# An antibody Fv against a DUF1801 protein

The target was a DUF1801 domain-containing protein from Dethiobacter alkaliphilus.

Target sequence: MSKFETIDEYTQALDGWKLEAARKLDQLVLEVAPEAQRVMKWKQPTYEDHGLLCYFVAFKNHINFGFFRGTEIEDPNGLLEGSGDKMRHVKIKSTDDINDALKQLIAFALELNRNNNS

Starting Fv, numbered sequentially along each chain: VH: QVQLQQSGAELAKPGASVNLSCKASGYTETSQIIHWVKQRPGQGLEWIGYIFASADVASYNQQFKDKATLTADKSSSTAYMQLSRLTYEDSSVYYCARSNVRSPDVGLAMDVWGTGTTVTVSS VL: DVLMTQIPLSLPVSLGDQASISCRSSQNLIKSNGKIYLEWYLQKPGQSPKLLIYKVSNRFSGVPDRFSGSGSGTDFTLKISRVEAEDLGVYYCFQSSYYPFTFGSGTKLEIK

Predicted complex (target, then binder):
């Protein structure tokens, strides 16, 4: 049973590089979106700011860092993967994948959400 | 309406550095991305890079990565480009241009341009 | 780098003519979201460039309907249905799909 009530609880259950990465992802999101609501939805860390912003989910060998409006955000570095109608994700394979390119994607996603509420 | 005000003409010697500025006025919340574009006399346009001010992230054309440094001051809505180790090849008009971050349909199109800053490198 | 090739480099016309400018990319510009970020700019003599067309075929605000863009993948076209004196200058295609963003070499629209 992998039921966690908070992002912090989810993160603390991770090991090794994934624990470090999850903490770094959380910090990066809050650096861009300091007022984001940190919630557990669909059994995964979820961030809300003017709507659903991003999430992450840990797997055996990687973390998916996802964008709920991923098809609408600019991706000049070609980091976004997935085939669904709206959602895309970046595959995080080490803490080196948590960088300025990812930060820029989070900022694009936040500006997109703010456009809907302005 | 959004306007971009660029700093005045620069005259410099080879080997020097210059600092160019680009101040956004009007709907400044939408002017978080400032591009820089080079045009040599009688030549075409070259994209140098952009600064995403709210993210404090610069993205460069690799050809300019050792020539240009892009920064921004969010509080004054001003973007800066430093050109270093100037050569005669750097004599050009340099434009700034913005992308409207709140218009996702338009993407990173440069919908507002400054009037350009002329840099002349001469002995 | 995505290389953008424009043809022709110079396009002499008479006022009222139809003009057509071609732009070809060295790579397919379709993004994973299905969009193509291909733009057209006009630079009149002594002026800054101005945006005409974004995402291949969308006219920017205030651009006359005599301008139209088309194409997909690697081949793109700007058409002017009836050239007016105010249309003279250098036209650039530009891709902002992939870093580094790149301009075409330009097409000078001028009077015969």
């Amino acid at each position: 049973m992998s039921k966690f009530e908070t992002i912090d609880e989810y993160t603390q259950a991770l090991d090794g590089w994934k624990l470090e990465a999850a903490r770094k992802l959380d910090q990066l999101v809050l650096e861009v979106a300091p007022e984001a609501q940190r919630v557990m939805k669909w059994k995964q860390p979820t961030y809300e700011d003017h709507g659903l912003l991003c999430y992450f989910v840990a797997f055996k060998n990687h973390i998916n860092f996802g964008f709920f409006r991923g098809t609408e955000i600019e991706d000049p570095n070609g980091l976004l993967e997935g085939s669904g109608d709206k959602m895309r994700h970046v595959k995080i394979k080490s803490t080196d994948d948590i960088n300025d390119a990812l930060k820029q994607l989070i900022a694009f996603a936040l500006e997109l959400n703010r456009n809907n509420n302005s | 309406q959004v306007q971009l005000q660029q700093s005045g003409a620069e005259l410099a010697k080879p080997g020097a550095s210059v600092n160019l500025s680009c101040k956004a006025s009007g709907y400044t919340e939408t002017s978080q991305i400032i591009h820089w574009v080079k045009q040599r006399p009688g030549q075409g346009l070259e994209w140098i890079g952009y600064i995403f001010a709210s993210a404090d992230v610069a993205s460069y054309n690799q050809q300019f990565k050792d020539k240009a440094t892009l920064t921004a001051d969010k509080s004054s809505s001003t973007a800066y480009m430093q050109l270093s180790r100037l050569t005669y090849e750097d004599s050009s008009v340099y434009y700034c241009a913005r992308s409207n971050v709140r218009s996702p349909d338009v993407g990173l199109a440069m919908d507002v341009w400054g009037t350009g800053t002329t840099v002349t490198v001469s002995s | 780098d995505v290389l953008m090739t424009q043809i022709p480099l110079s396009l002499p016309v008479s006022l009222g003519d139809q003009a057509s400018i071609s732009c070809r990319s060295s790579q397919n510009l379709i993004k994973s979201n299905g969009k193509i970020y291909l733009e057209w700019y006009l630079q009149k003599p002594g002026q800054s460039p101005k945006l005409l067309i974004y995402k291949v075929s969308n006219r920017f605000s205030g651009v006359p309907d005599r301008f139209s863009g088309s194409g997909s993948g690697t081949d793109f076209t700007l058409k002017i249905s009836r050239v007016e004196a105010e249309d003279l200058g250098v036209y650039y295609c530009f891709q902002s799909s992939y870093y580094p963003f790149t301009f075409g070499s330009g097409t000078k629209l001028e009077i015969k």

Every structure and binding effect here, however plausible, was computed rather than measured.

## Heavy-chain contacts around the target's Phe108

We begin with heavy-chain Phe52 to Tyr, in CDR-H2, where the original ring lay against Ala107, Phe108 and Glu111 on a target helix. This mutation was predicted to be severely damaging. No reliable binding pose emerged, perhaps because the added hydroxyl was crowded or buried without a partner. The starting design remained our template, the design each variant had to beat.

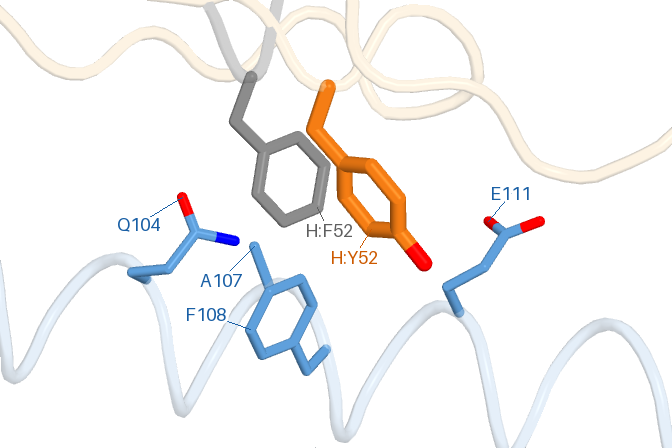
Heavy-chain Phe52 to Tyr beside target Gln104, Ala107, Phe108 and Glu111, with the old side chain gray, the new one orange and target residues blue. In every panel, a dashed line is a polar contact in that particular model; a bond that most other predictions lack is treated as absent in the text.

Now to CDR-H3 and heavy-chain Leu108 to His. The leucine rested on the target's Glu74 and Phe108. The variant ranked far lower, and its placement on the target was uncertain. A polar imidazole was probably a poor substitute for a hydrocarbon next to that aromatic ring.

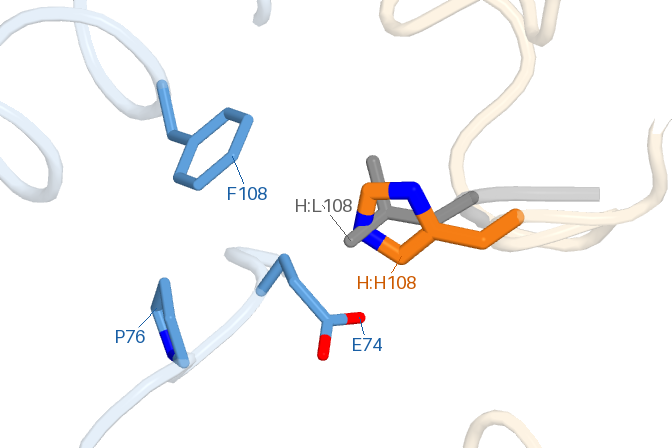
Heavy-chain Leu108 to His, with target Glu74, Pro76 and Phe108.

Heavy-chain Phe52 to Asn put a small amide where the ring had covered target Ala107, Phe108 and Glu111. Predicted binding was much weaker, with no dependable pose. Together with the tyrosine, this suggested that the site disfavored polar groups, whether the side chain grew or shrank.

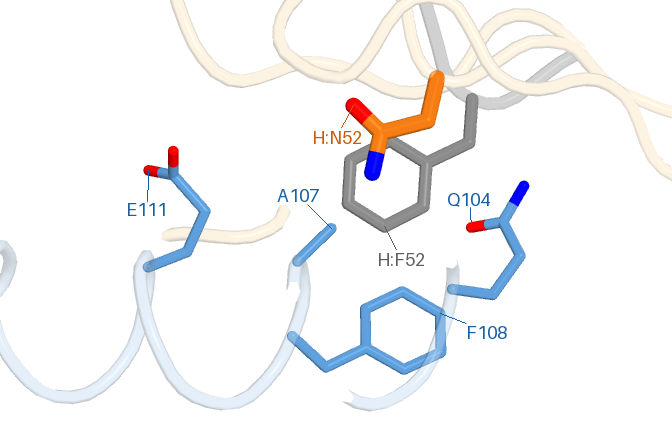
Heavy-chain Phe52 to Asn, with target Gln104, Ala107, Phe108 and Glu111.

## CDR-L1 and the target's Glu74

Across the Fv, light-chain Tyr37 to Met changed a residue that only grazed the target's Glu74. This variant outperformed the template in silico by a wide margin and took its place. The methionine hardly touched Glu74 either. Elsewhere, light-chain Tyr99 gained a hydrogen bond to target Gln104, and heavy-chain Arg102 no longer sat close to the like charge of target Arg114. A flexible side chain may have let nearby loops settle, but its own contacts did not explain the gain.

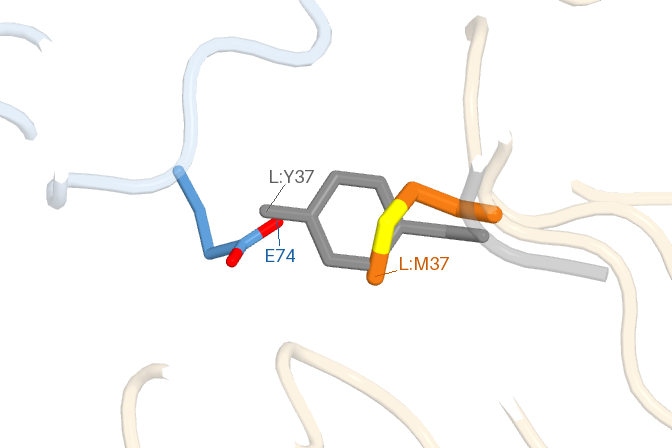
Light-chain Tyr37 to Met, with target Glu74.

What about light-chain Lys31 to Arg? The lysine donated a hydrogen bond to the backbone of target Asp75. The mutation was predicted to be tolerated, with no real advantage, so the template kept lysine. Arginine traded that bond for a salt bridge with target Glu74, while heavy-chain Arg102 regained its charge proximity to target Arg114 and lost its packing there. Either positive side chain seemed to suit this acidic loop.

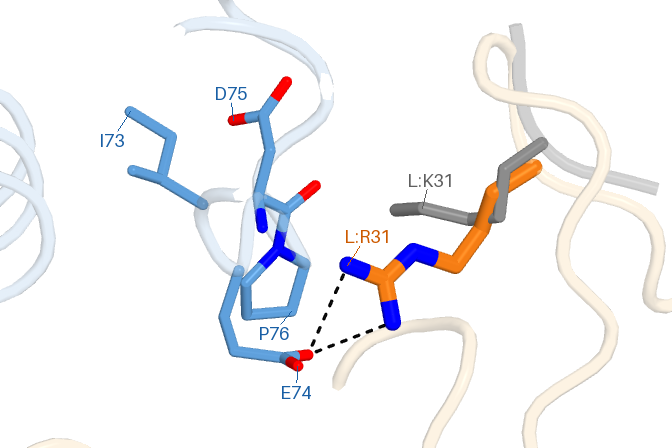
Light-chain Lys31 to Arg, with target Ile73, Glu74, Asp75 and Pro76.

## The heavy chain along the target helix

Heavy-chain Arg102 to Glu reversed a charge in CDR-H3. The arginine formed a salt bridge with target Glu111, lay against Glu111, Arg114 and Asn115, and made backbone-mediated hydrogen bonds with the latter two. The variant ranked far lower. It had no trustworthy pose, plausibly because attraction to Glu111 had turned into repulsion.

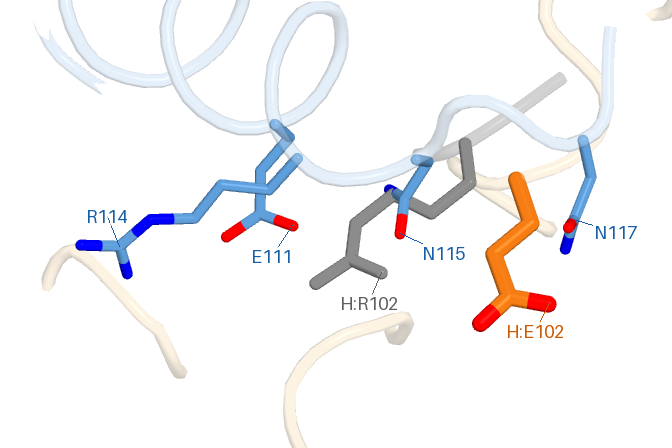
Heavy-chain Arg102 to Glu, with target Glu111, Arg114, Asn115 and Asn117.

In CDR-H1, heavy-chain Ile33 to Val removed one methyl group from a side chain touching target Phe108. This was predicted to be advantageous, and the variant became the template. Valine itself made no persistent target contact. However, heavy-chain Val101 now met target Phe108, heavy-chain Gln32 met Glu111, and heavy-chain Ser59 hydrogen-bonded to Gln104. Trimming one residue apparently let others reach the helix.

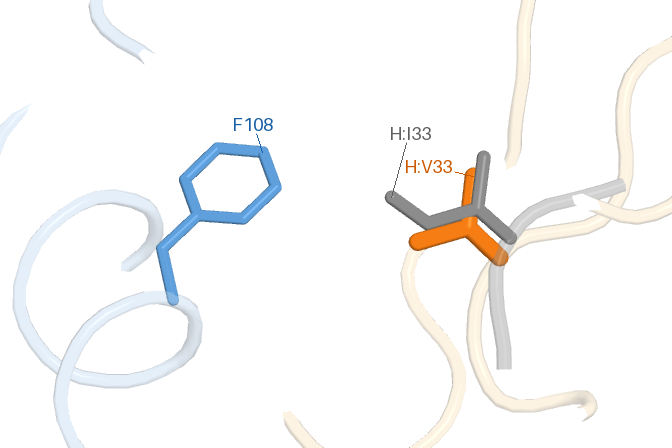
Heavy-chain Ile33 to Val, with target Phe108.

That brings us to heavy-chain Phe52 to Leu. In this template, the ring spanned target Gln104, Ala107, Phe108 and Glu111. Predicted binding was essentially unchanged, and phenylalanine stayed. Leucine reached only Gln104 and Phe108, but heavy-chain Ser54 gained a hydrogen bond to target Glu111 and heavy-chain Ala55 settled against Lys103. Set beside tyrosine and asparagine, this suggested that being nonpolar mattered more here than being aromatic.

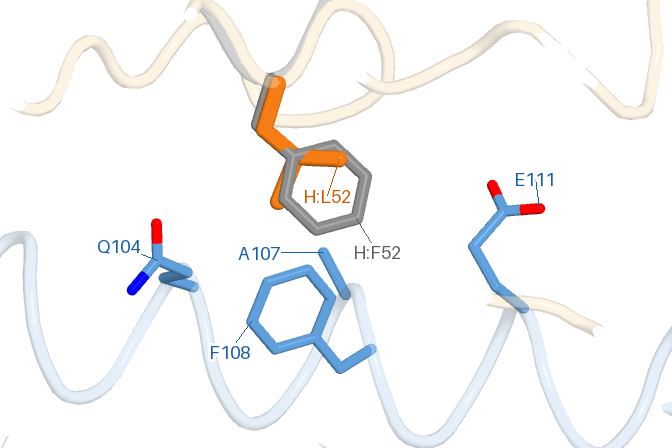
Heavy-chain Phe52 to Leu, with target Gln104, Ala107, Phe108 and Glu111.

## The rim of the interface and CDR-H3

Light-chain Lys35 to Asn altered a CDR-L1 residue that just brushed target Thr71 and Glu72. The variant underperformed in silico and was set aside. Asparagine had no lasting contact with the target. The lysine may have offered a loose electrostatic attraction to Glu72, even without a salt bridge.

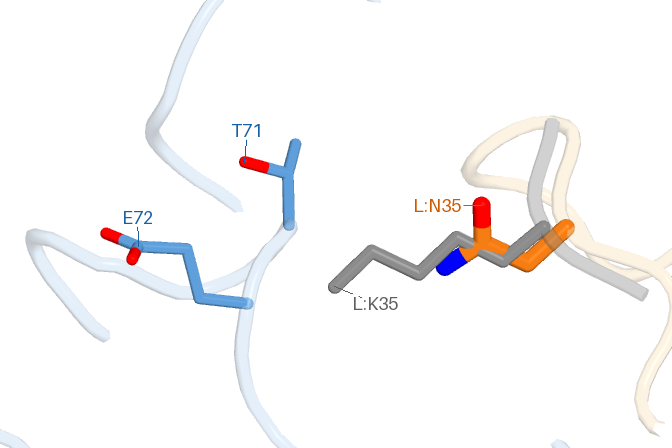
Light-chain Lys35 to Asn, with target Thr71 and Glu72.

Heavy-chain Arg102 to Thr put a short, neutral residue in place of the one pairing with target Glu111 and lying along Arg114 and Asn115. Predicted binding was far weaker. Threonine held only Asn115, through packing and a backbone hydrogen bond, and heavy-chain Gln32 lost Glu111. New hydrogen bonds, from heavy-chain Ser31 to target Glu111 and between the backbones of light-chain Tyr99 and target Pro76, apparently could not make up for arginine's charge and reach.

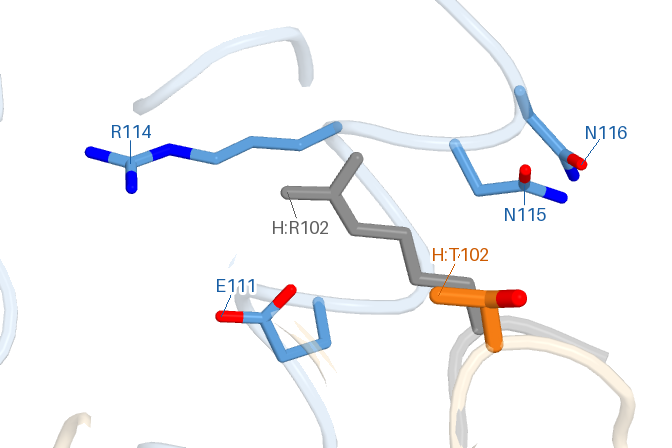
Heavy-chain Arg102 to Thr, with target Glu111, Arg114, Asn115 and Asn116.

In CDR-L3, light-chain Ser97 to Thr added a methyl group to a residue at the fringe of target Asp75 and Pro76. It ranked lower, and serine was retained. Threonine touched those residues just as faintly, while heavy-chain Gln32 lost its contact with target Glu111. The local contacts offered no clear explanation.

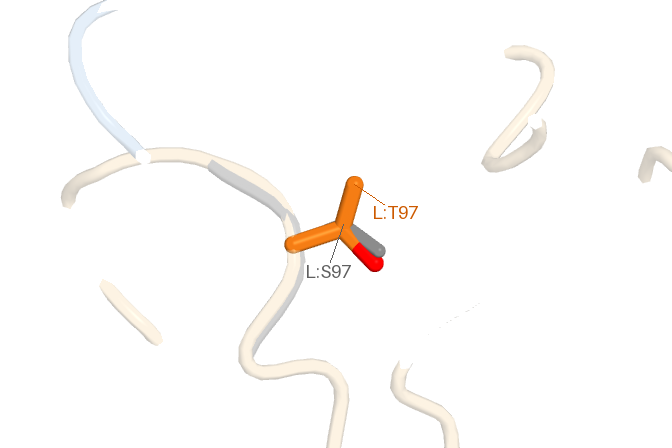
Light-chain Ser97 to Thr, with no target residue near enough to be drawn.

Heavy-chain Arg102 to Val tested a small hydrophobic residue in place of the contacts with target Glu111, Arg114 and Asn115. The mutation was predicted to be highly damaging. Valine touched only Asn115, and the pose shifted. Heavy-chain Ser54 and Val57 picked up target Glu111 and Ala107, respectively, but heavy-chain Tyr50 lost Gln104 and heavy-chain Gln32 lost Glu111. Acidic, polar and nonpolar replacements had all fallen short, pointing to the long, positive side chain as an anchor.

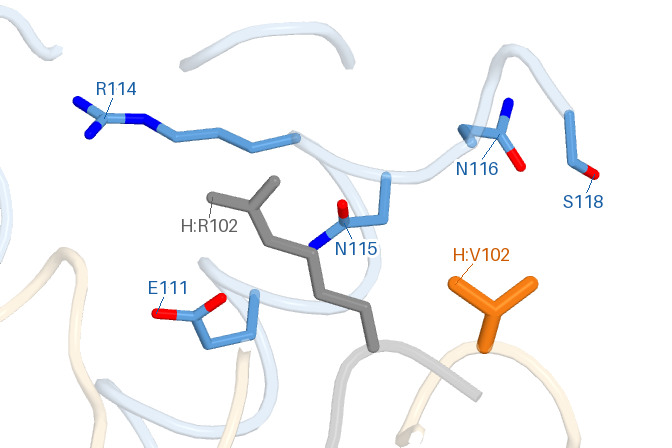
Heavy-chain Arg102 to Val, with target Glu111, Arg114, Asn115, Asn116 and Ser118.

## The target loop from Glu72 to Asn77

Consider light-chain Tyr99 to Ala. This CDR-L3 tyrosine leaned on target Pro76 and Asn77 and hydrogen-bonded to Gln104. Predicted binding was stronger, and alanine entered the template. It still touched Pro76 and now formed a backbone-to-backbone hydrogen bond with it. Light-chain Lys31 gained packing against target Asp75, and heavy-chain Ser54 bonded to Glu111, although heavy-chain Tyr50 lost its packing and heavy-chain Ser59 its hydrogen bond at Gln104. Removing the ring probably let the two loops fit more closely.

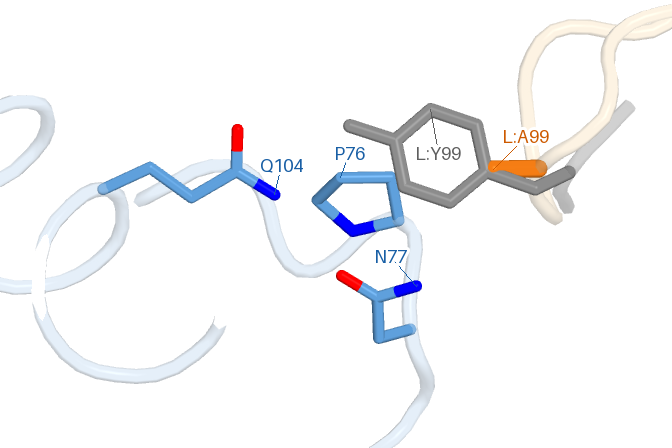
Light-chain Tyr99 to Ala, with target Pro76, Asn77 and Gln104.

Heavy-chain Leu108 to Asp introduced a charge where leucine nestled among target Glu74, Pro76 and Phe108. The variant underperformed badly in silico, and no convincing pose was found. As with histidine, a nonpolar contact had been given up, and here the carboxylate probably also repelled Glu74.

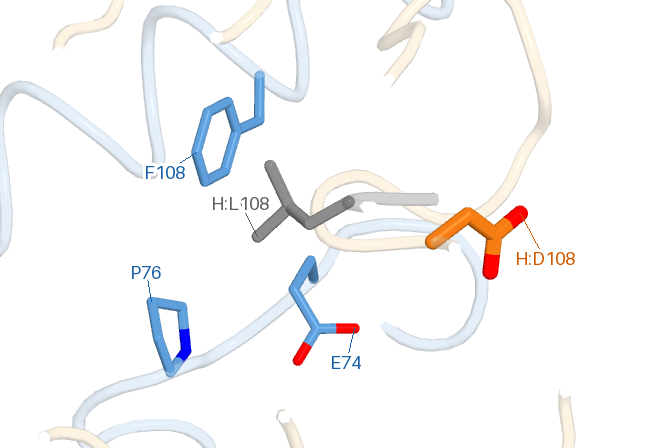
Heavy-chain Leu108 to Asp, with target Glu74, Pro76 and Phe108.

Nearby in CDR-H3, heavy-chain Pro104 to Lys replaced a ring that sat against target Glu72 and Leu112. The two designs ranked about level, so proline stayed. Lysine made a salt bridge with Glu72 but let go of Leu112, and heavy-chain Arg102 gained packing against target Arg114. The new charge pair and the lost hydrophobic contact may have roughly canceled.

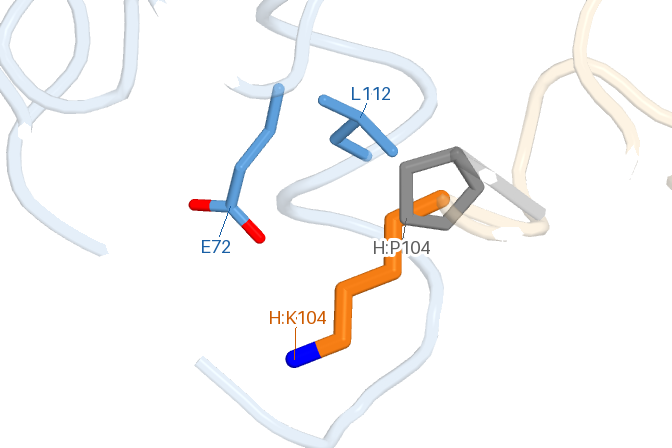
Heavy-chain Pro104 to Lys, with target Glu72 and Leu112.

Heavy-chain Gly107 to Tyr placed a large ring where glycine had scarcely touched target Glu74. Predicted binding was much weaker, and the template stood. Tyrosine did pack against Glu74, but heavy-chain Leu108 lost target Phe108, heavy-chain Phe52 lost Gln104, and heavy-chain Gln32 lost Glu111. The bulk may have pried the heavy chain off the helix, or the loop may have needed glycine's flexibility.

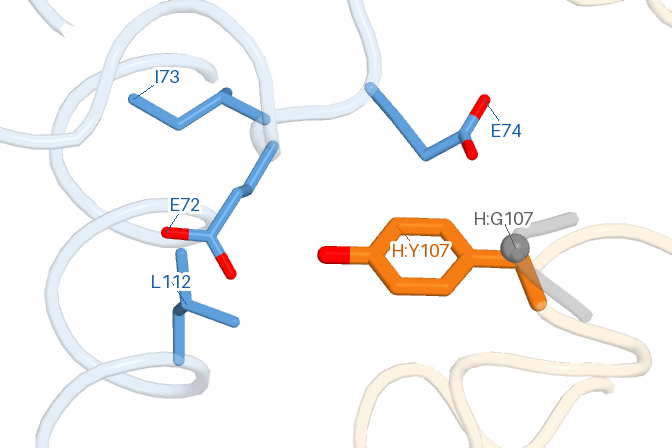
Heavy-chain Gly107 to Tyr, with target Glu72, Ile73, Glu74 and Leu112.

## The whole interface

The best design carried light-chain Tyr37 to Met, heavy-chain Ile33 to Val and light-chain Tyr99 to Ala. It ranked far higher than the start, and its interface was predicted with confidence.

Final Fv: VH: QVQLQQSGAELAKPGASVNLSCKASGYTETSQVIHWVKQRPGQGLEWIGYIFASADVASYNQQFKDKATLTADKSSSTAYMQLSRLTYEDSSVYYCARSNVRSPDVGLAMDVWGTGTTVTVSS VL: DVLMTQIPLSLPVSLGDQASISCRSSQNLIKSNGKIMLEWYLQKPGQSPKLLIYKVSNRFSGVPDRFSGSGSGTDFTLKISRVEAEDLGVYYCFQSSYAPFTFGSGTKLEIK

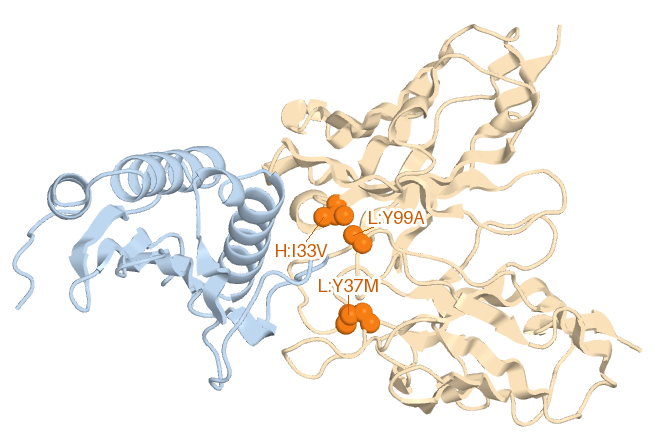
The final complex, with the target pale blue, the binder pale orange and side chains that differ from the start as orange spheres.

So what did this target want? The predictions favored nonpolar side chains against its Phe108: phenylalanine or leucine at heavy-chain 52 and leucine at heavy-chain 108. They also favored heavy-chain Arg102 paired with target Glu111. Heavy-chain Tyr50, Ser54 and Ala55 added hydrogen bonds along that helix, though none was mutated to test its contribution.

Facing the target's acidic loop, the predictions favored lysine or arginine at light-chain 31 and lysine at light-chain 35, and accepted proline or lysine at heavy-chain 104. They preferred less bulk at heavy-chain 33 and light-chain 37 and 99, with Ala99 allowing a backbone bond to target Pro76.

They disfavored polar groups at heavy-chain 52 and 108, short or acidic residues at heavy-chain 102, and added bulk at heavy-chain Gly107 or light-chain Ser97. A new contact alone was a poor guide, since what mattered in these models appeared to be how well the rest of the interface fitted around it.